# Side-chain swaps in a nanobody against pyroglutamyl-peptidase I

The target is pyroglutamyl-peptidase I.

Target sequence: MTTRKCLTCYKIYIYFIIFYESPVYSSLCFKELKKLGLGKDIDLHVYEVPVDYQAVQSLIPSLWKQYHPQLVVHVGVSGMATTVTLEKCGRNHGYKGLDNSRFCPHSQCCIEGGPDCIDSVIDMESVCKRVTASGLGVAVSVSKDAGRYLCDFTYYTSLYLSHGHSAFIHVPPIEKPYSGVDLGRALQAIIQEMLDMLDQTEEKIHCQCVH

Starting nanobody: EVQLVESGGGVVQPGGSLRLSCAASGFTISDYVLYWYRQAAGIERELIASINTYGRTNYVDSVKGRFTISRDNSENTMYLQMNSLRAEDTGLYYCARLTPEGGGGPGGIARFTLYWGQGTLVTVSS

Computed backbone of the complex, before any changes:
Amino acid sequence: MTTRKCLTCYKIYIYFIIFYESPVYSSLCFKELKKLGLGKDIDLHVYEVPVDYQAVQSLIPSLWKQYHPQLVVHVGVSGMATTVTLEKCGRNHGYKGLDNSRFCPHSQCCIEGGPDCIDSVIDMESVCKRVTASGLGVAVSVSKDAGRYLCDFTYYTSLYLSHGHSAFIHVPPIEKPYSGVDLGRALQAIIQEMLDMLDQTEEKIHCQCVH
Amino acid sequence: EVQLVESGGGVVQPGGSLRLSCAASGFTISDYVLYWYRQAAGIERELIASINTYGRTNYVDSVKGRFTISRDNSENTMYLQMNSLRAEDTGLYYCARLTPEGGGGPGGIARFTLYWGQGTLVTVSS
């Protein structure tokens, strides 16, 4: 005898990927990721944003407010990186570097009065283990220090607004050593694992179905 | 149909004041991040002031305390009040809007670029 039926109370999940002024990534990596998608019930949005603190200070909160995404993933290119790196936390202070418009944030701070550090709710160590075990072909690592520049700034903003429902992934330059297609497939696998963990952590309410 | 039209430039003595206007049409000014840039001869355009959709302003150090960016949503116009002008403020002044291009949805990648006005000339000379 079945114990009960459940009404599945799913919405189309809205996920944003935000990356910074990288036409090569846009045309190769993120084009491949868009082709692959993250599943038929997921509305994936991809934004290439300028390296501009004033712009992202306005844009990031606007996206959270208007769309209420379930997850925002920030992707930053690191010229020195040779692996794909999952960042555990974002930091509020130390933003001394100038953006492409030659600004840095007021008081070198992301959010006045905010906590010094915010962890993601996503267990980056577990994501890294599962993706590595799946034979991805791209090296993945975990970091606690996103580098105090535009990517870390927007990551902290998203963590603050969403109470930790954001991720940040550092990626190497295209062809150093991975192709854009390989990186697109890697991002898809990593983000899918993050989504799978997020669903398990939140524990979907299995609604009492009609009787 | 989007237009930005700067006005109010002119010749002024050091220590003087000017107010620049940037009249916008084809969009609602408060929905966008807006900038003032200036360009002296032979130099790249330089951002000098910005106002975002929440009304937060930012200024480069060289104009902070002397210039004030503002907007009047009822006139759909942005302003730059320039006080205590110096010879180094001479240049062509542009307003610009941060403009989304493309869609973030399934078929595309959204990106953001600057849409420029044509500029208004400010000359500070004795």

All structures and binding outcomes here are computed predictions, and none has been measured.

## Trial 1: Gly104Asn

Gly104, in the binder's CDR3, hydrogen-bonds through its backbone to target Lys34 and the backbone of target Val46. With Asn here, the design is predicted to be a poorer binder than the start, which remains the current lead. No reliable pose emerges. This turn may need glycine's small size or unusual backbone freedom.

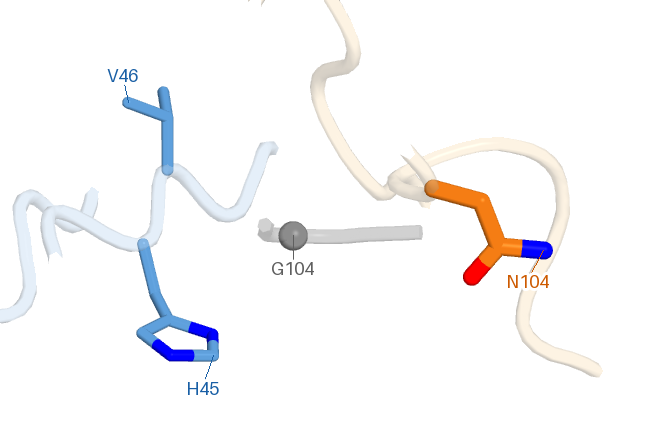
Gly104Asn overlaid on the earlier pose near target His45 and Val46, with the old side chain gray, the new one orange and target residues blue. Throughout, dashed lines are the polar contacts of just the one model drawn; only those that persist from model to model count as bonds in the text.

## Trial 2: Ile109Phe

Ile109 in CDR3 rests against target Phe19, Ser26 and Val46. In the modelled complex, the Phe variant binds far less favorably than the current lead. It cannot be placed with confidence. Phe is still hydrophobic, but its broad ring probably fits this patch poorly.

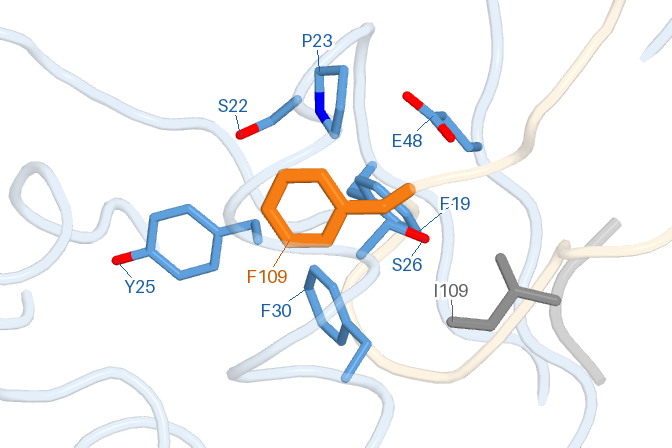
Ile109Phe overlaid on the earlier pose, with target residues including Phe19, Ser26 and Phe30.

## Trial 3: Tyr35Lys

Tyr35 in CDR1 hydrogen-bonds to target Asp52. Swapping it for Lys seems to hurt predicted binding, and the pose becomes uncertain. A flexible amine may be a poor substitute for a hydroxyl held in place by a ring, even beside an acidic residue.

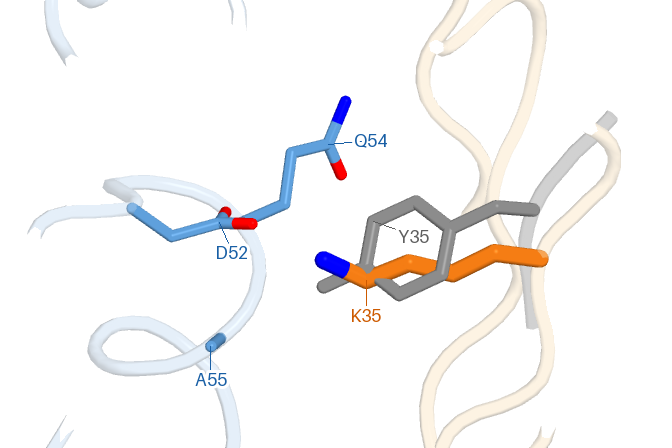
Tyr35Lys with target Asp52, Gln54 and Ala55.

## Trial 4: Ile109Val

This swap trims one carbon from the CDR3 side chain touching target Phe19, Ser26 and Val46. Computed affinity falls sharply relative to the current lead, and no dependable pose results. With both a larger and a smaller residue faring badly, the patch appears to select for Ile's size and shape.

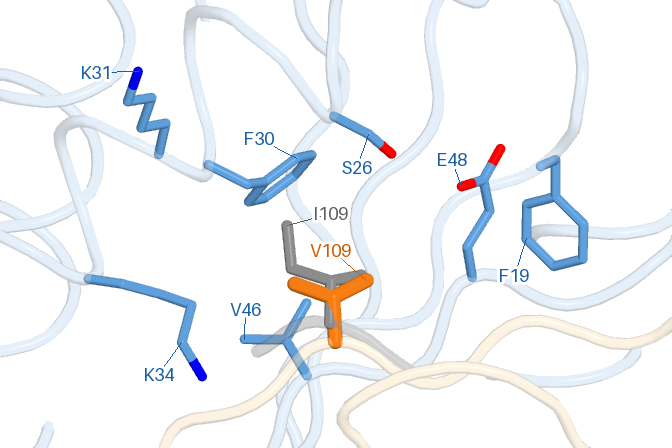
Ile109Val among target residues including Phe19, Ser26, Phe30 and Val46.

## Trial 5: Gly103Asp

Gly103 in CDR3 has no lasting contact with the target. The Asp variant is predicted to be a far better binder and becomes the current lead. Its backbone now hydrogen-bonds to target His45 and Tyr47. Since these are main-chain bonds, the benefit may come from restricting a floppy loop to a useful shape more than from the added charge.

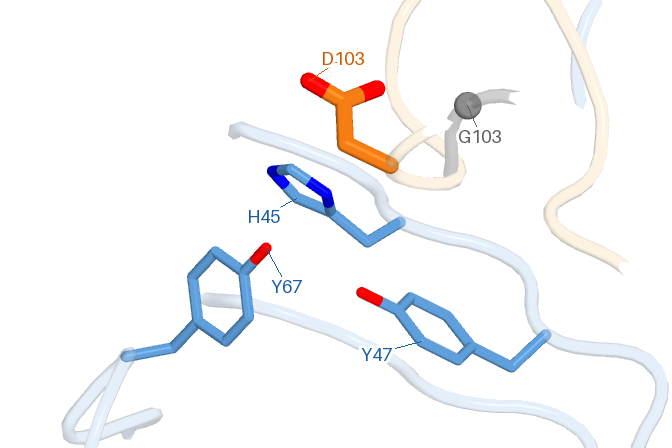
Gly103Asp with target His45, Tyr47 and Tyr67.

## Trial 6: Thr57Phe+Pro100Leu

Thr57 in CDR2 only grazes target Gln54, and Pro100 in CDR3 has no consistent partner. The modelled variant binds about as favorably as the current lead, so the pair is not kept. Leu100 lies against target Tyr47, while Phe57 brushes target Gln54 and His106. Either these contacts add little, or a cost such as losing proline's rigidity offsets them.

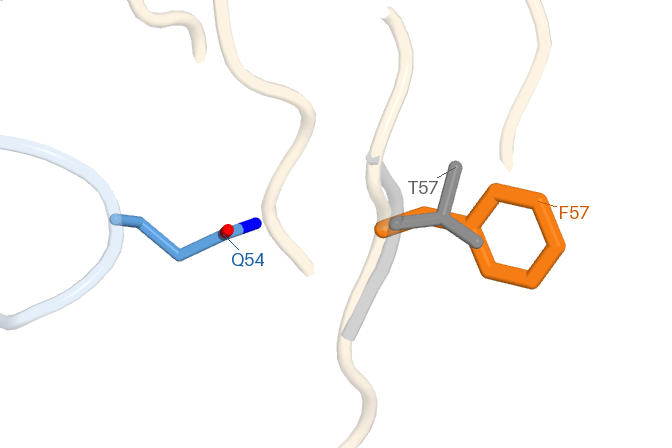
Thr57Phe beside target Gln54.

## Trial 7: Gly104Thr

The backbone of binder Gly104, now next to Asp103, still bonds to target Lys34 and Val46. Thr seems to hurt predicted binding badly, leaving no convincing pose. A β-branched residue allows far fewer backbone angles than glycine, which could prevent pairing with the target strand.

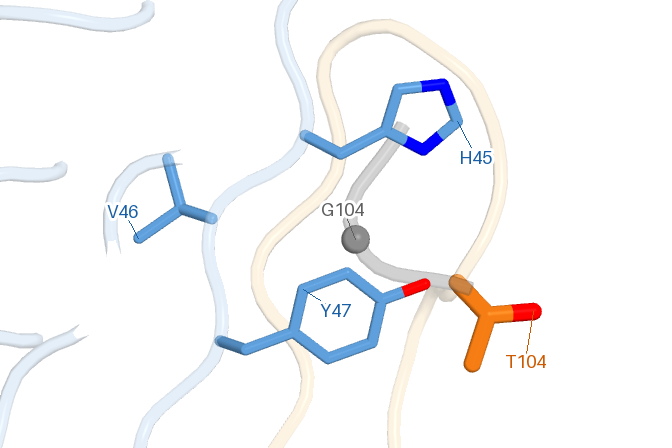
Gly104Thr with target His45, Val46 and Tyr47.

## Trial 8: Tyr35Lys

Binder Tyr35, the hydrogen-bond partner of target Asp52, is swapped this time with Asp103 present. Computed affinity declines relative to the current lead. Lys35 does form a salt bridge with target Asp52, but that pairing may not repay the cost of desolvating a charge and immobilizing a long side chain.

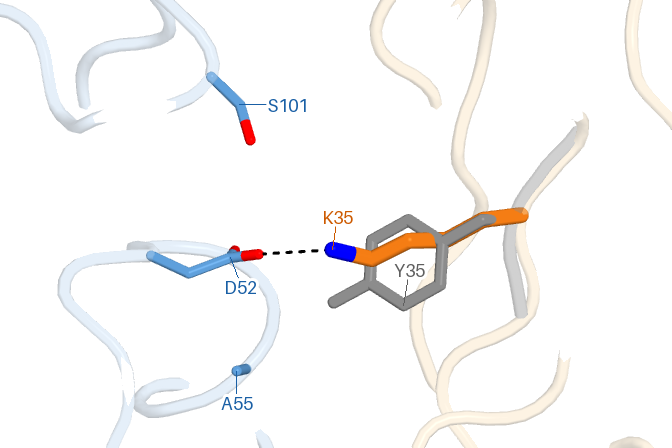
Tyr35Lys with target Asp52, Ala55 and Ser101.

## Trial 9: Thr53Gln

Thr53 in CDR2 sits against target Ser58 and hydrogen-bonds to it through both backbone and side chain. The Gln variant is expected to be a far poorer binder than the current lead. Its placement is unresolved. Gln can also hydrogen-bond, but it is probably too long for such a close approach to the target helix.

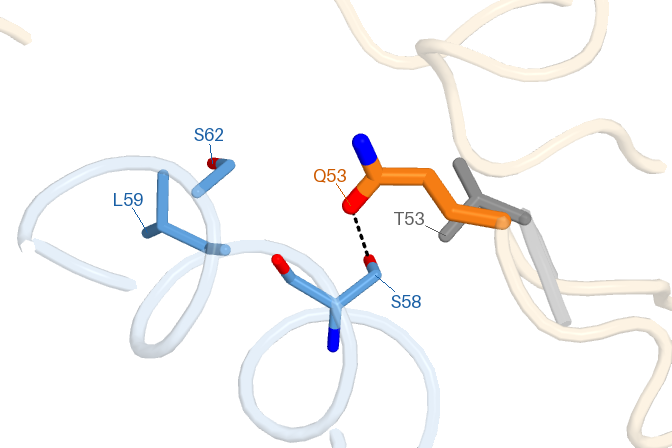
Thr53Gln with target Ser58, Leu59 and Ser62.

## Trial 10: Pro106Trp

Pro106 in CDR3 makes only glancing contact with target Lys34. In the modelled complex, the Trp variant binds far less favorably than the current lead. Trp touches the same residue just as lightly, so the contacts don't explain the drop. Proline may help shape this glycine-rich loop.

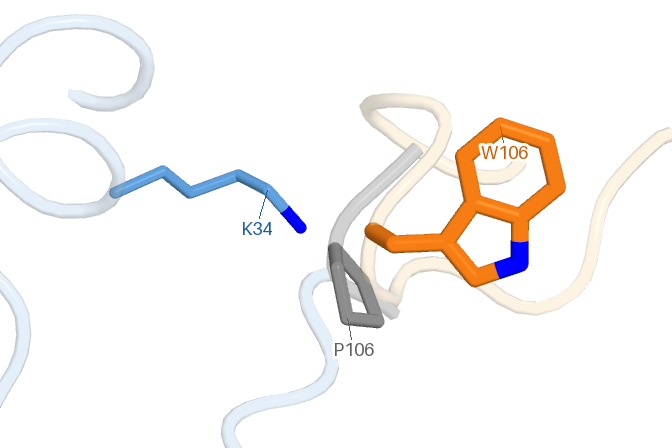
Pro106Trp beside target Lys34.

## Trial 11: Arg56Thr+Thr57Phe

In CDR2, Arg56 hydrogen-bonds to target Gln57 and, through its backbone, to target Gln54, which binder Thr57 just reaches. The pair seems to help predicted binding and joins Gly103Asp in the current lead.

Thr56 keeps the backbone bond but loses the one to target Gln57, while the backbone of Phe57 gains a bond to target His106. CDR2 may now sit better against that target loop. Neither swap is tested alone, so the credit stays with the pair.

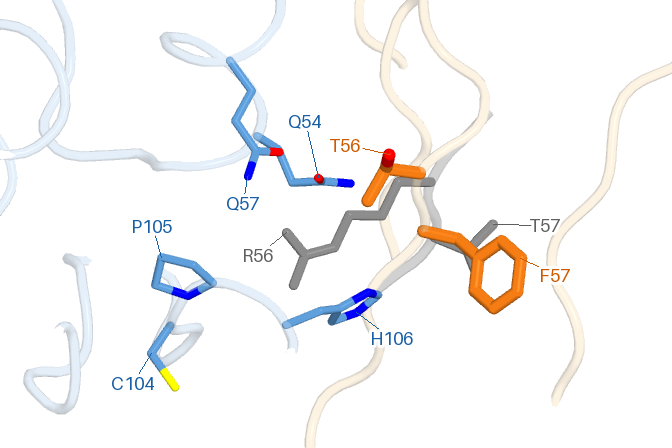
Arg56Thr+Thr57Phe with target residues including Gln54, Gln57 and His106.

## Trial 12: Asn58Met

Asn58 in CDR2 lies against target Gln54 and Phe103 and hydrogen-bonds to the former. With Met, computed affinity is on par with the current lead, which keeps Asn. Met loses the hydrogen bond but touches both residues and also target His106, so extra packing plausibly compensates.

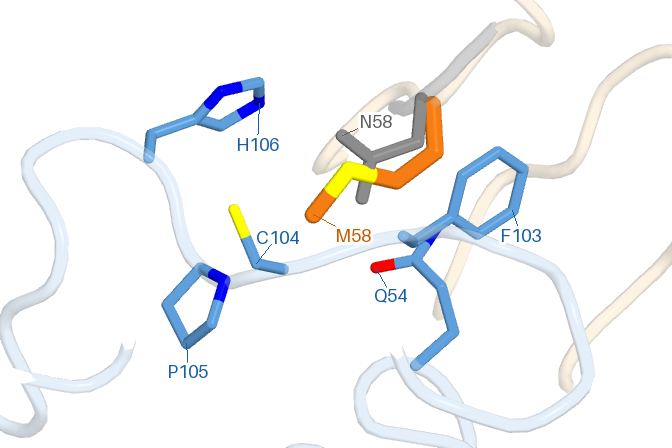
Asn58Met with target residues including Gln54, Phe103 and His106.

## Trial 13: Asn58Leu

Here Leu replaces the same binder Asn beside target Gln54 and Phe103. The prediction is a far poorer binder than the current lead. Leu touches both, with neither Asn's hydrogen bond nor Met's reach to target His106. Elsewhere, binder Val33 loses contact with target Gln54, binder Leu47 with target Ser101, and binder Asn52 no longer bonds to target Gln57. Leu's bulky fork may shift its neighbors where a flat amide or flexible Met fits.

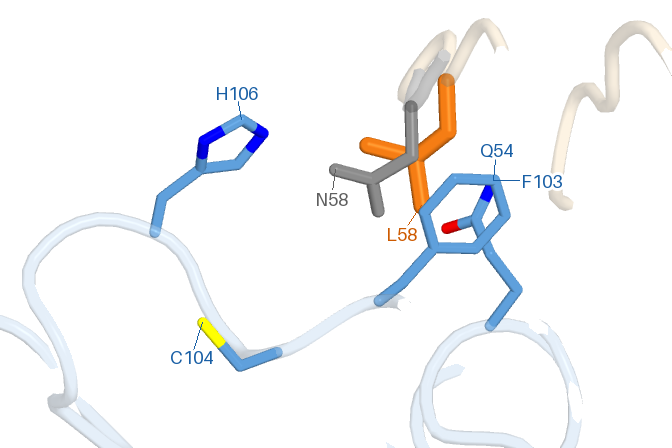
Asn58Leu with target Gln54, Phe103, Cys104 and His106.

## Trial 14: Asn52Thr

Asn52 in CDR2 nestles against target Gln54 and hydrogen-bonds to both it and target Gln57. The modelled Thr variant binds far less favorably than the current lead and has no trustworthy pose. A short hydroxyl side chain probably cannot reproduce the amide's reach and bonding pattern.

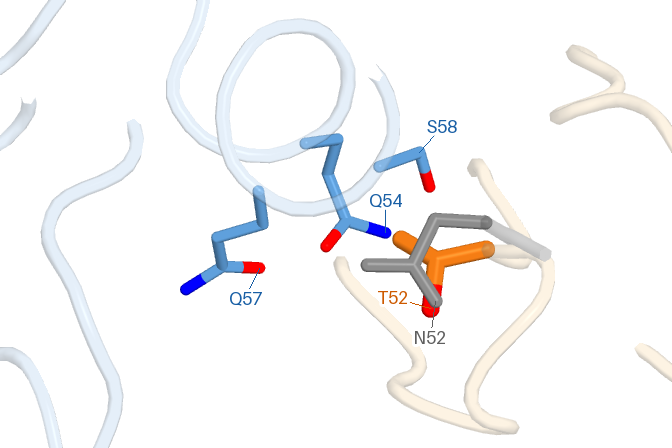
Asn52Thr overlaid on the earlier pose near target Gln54, Gln57 and Ser58.

## Trial 15: Ile51Pro+Gly104Asp

Ile51 in CDR2 skims target Gln54, while Gly104 in CDR3 makes its backbone bonds to target Lys34 and Val46. Together the swaps seem to hurt predicted binding severely, and no clear pose is found. Proline could distort the start of CDR2, and losing Gly104 has been costly before, but the two effects can't be separated.

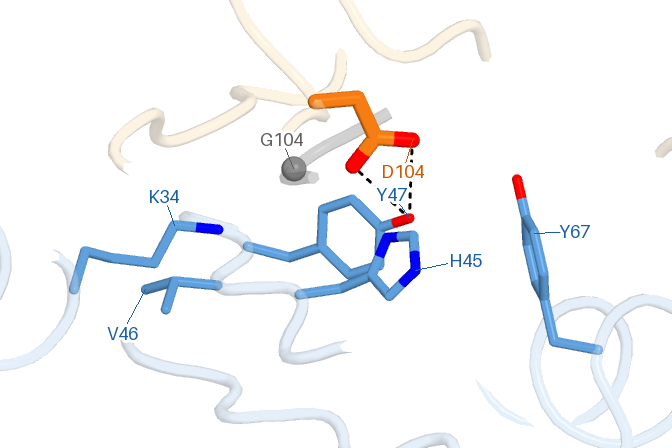
Gly104Asp with target residues including Lys34, His45 and Val46.

## Trial 16: Ser50Thr

Ser50 in CDR2 hydrogen-bonds to target Gln54 through both backbone and side chain. With Thr, computed affinity improves over the current lead, and the swap is kept. Thr50 trades those bonds for packing against target Gln54 and Phe103, probably helped by its extra methyl group.

Other contacts shift and may contribute. Binder Val33 moves from target Gln54 to Ala55, and binder Asn52 bonds to the backbone of target Gln54 instead of its side chain. Binder Leu98 gains contact with target Leu59, while binder Leu47 leaves target Ser101.

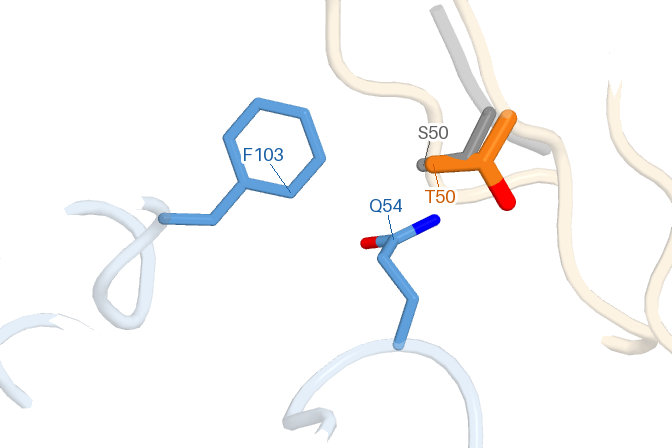
Ser50Thr with target Gln54 and Phe103.

## Ser50Thr+Arg56Thr+Thr57Phe+Gly103Asp

This combination is the best of the series. It has a confidently modelled interface and is predicted to bind far better than the start.

Final sequence: EVQLVESGGGVVQPGGSLRLSCAASGFTISDYVLYWYRQAAGIERELIATINTYGTFNYVDSVKGRFTISRDNSENTMYLQMNSLRAEDTGLYYCARLTPEGDGGPGGIARFTLYWGQGTLVTVSS

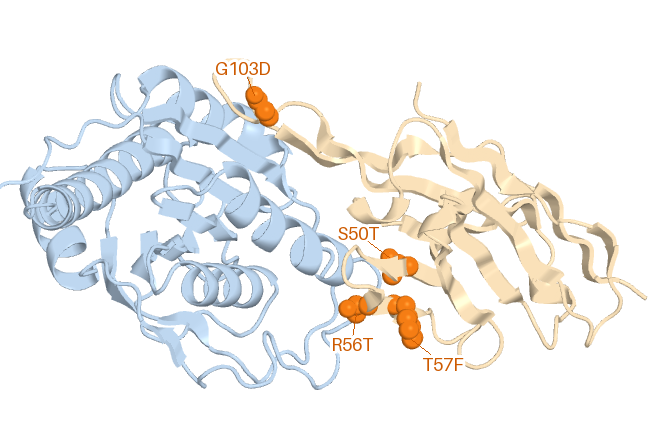
The whole final complex, with the target pale blue, the binder pale orange and side chains that differ from the start as orange spheres.

## What this target wants from a binder

The predictions favor a CDR3 that pairs its backbone with the target strand from His45 to Glu48, using binder Asp103, Gly104 and Ala110. Asp is preferred over Gly at binder position 103, while Gly104 and Pro106 are best left alone. Binder Ile109 suits the patch formed by target Phe19, Ser26, Phe30 and Val46. Binder Arg111 forms a salt bridge with target Glu48, and binder Phe112 covers target Tyr47, Val49, Pro50 and Leu59, though neither position is varied here.

Along the target stretch from Asp52 to Ser58, the predictions favor well-placed neutral hydrogen-bonding groups: binder Tyr35, Asn52 and Thr53. Toward target Phe103 and His106, they favor a compact Thr at binder position 50, the Thr56 and Phe57 pair, and Asn or Met at 58.

In the binder, they argue against resizing Ile109, giving position 104 a side chain, or placing Lys at 35, Thr at 52, Gln at 53, Leu at 58 or Trp at 106. Fit seems to matter as much as chemical class, since even conservative swaps can cost a great deal of predicted affinity.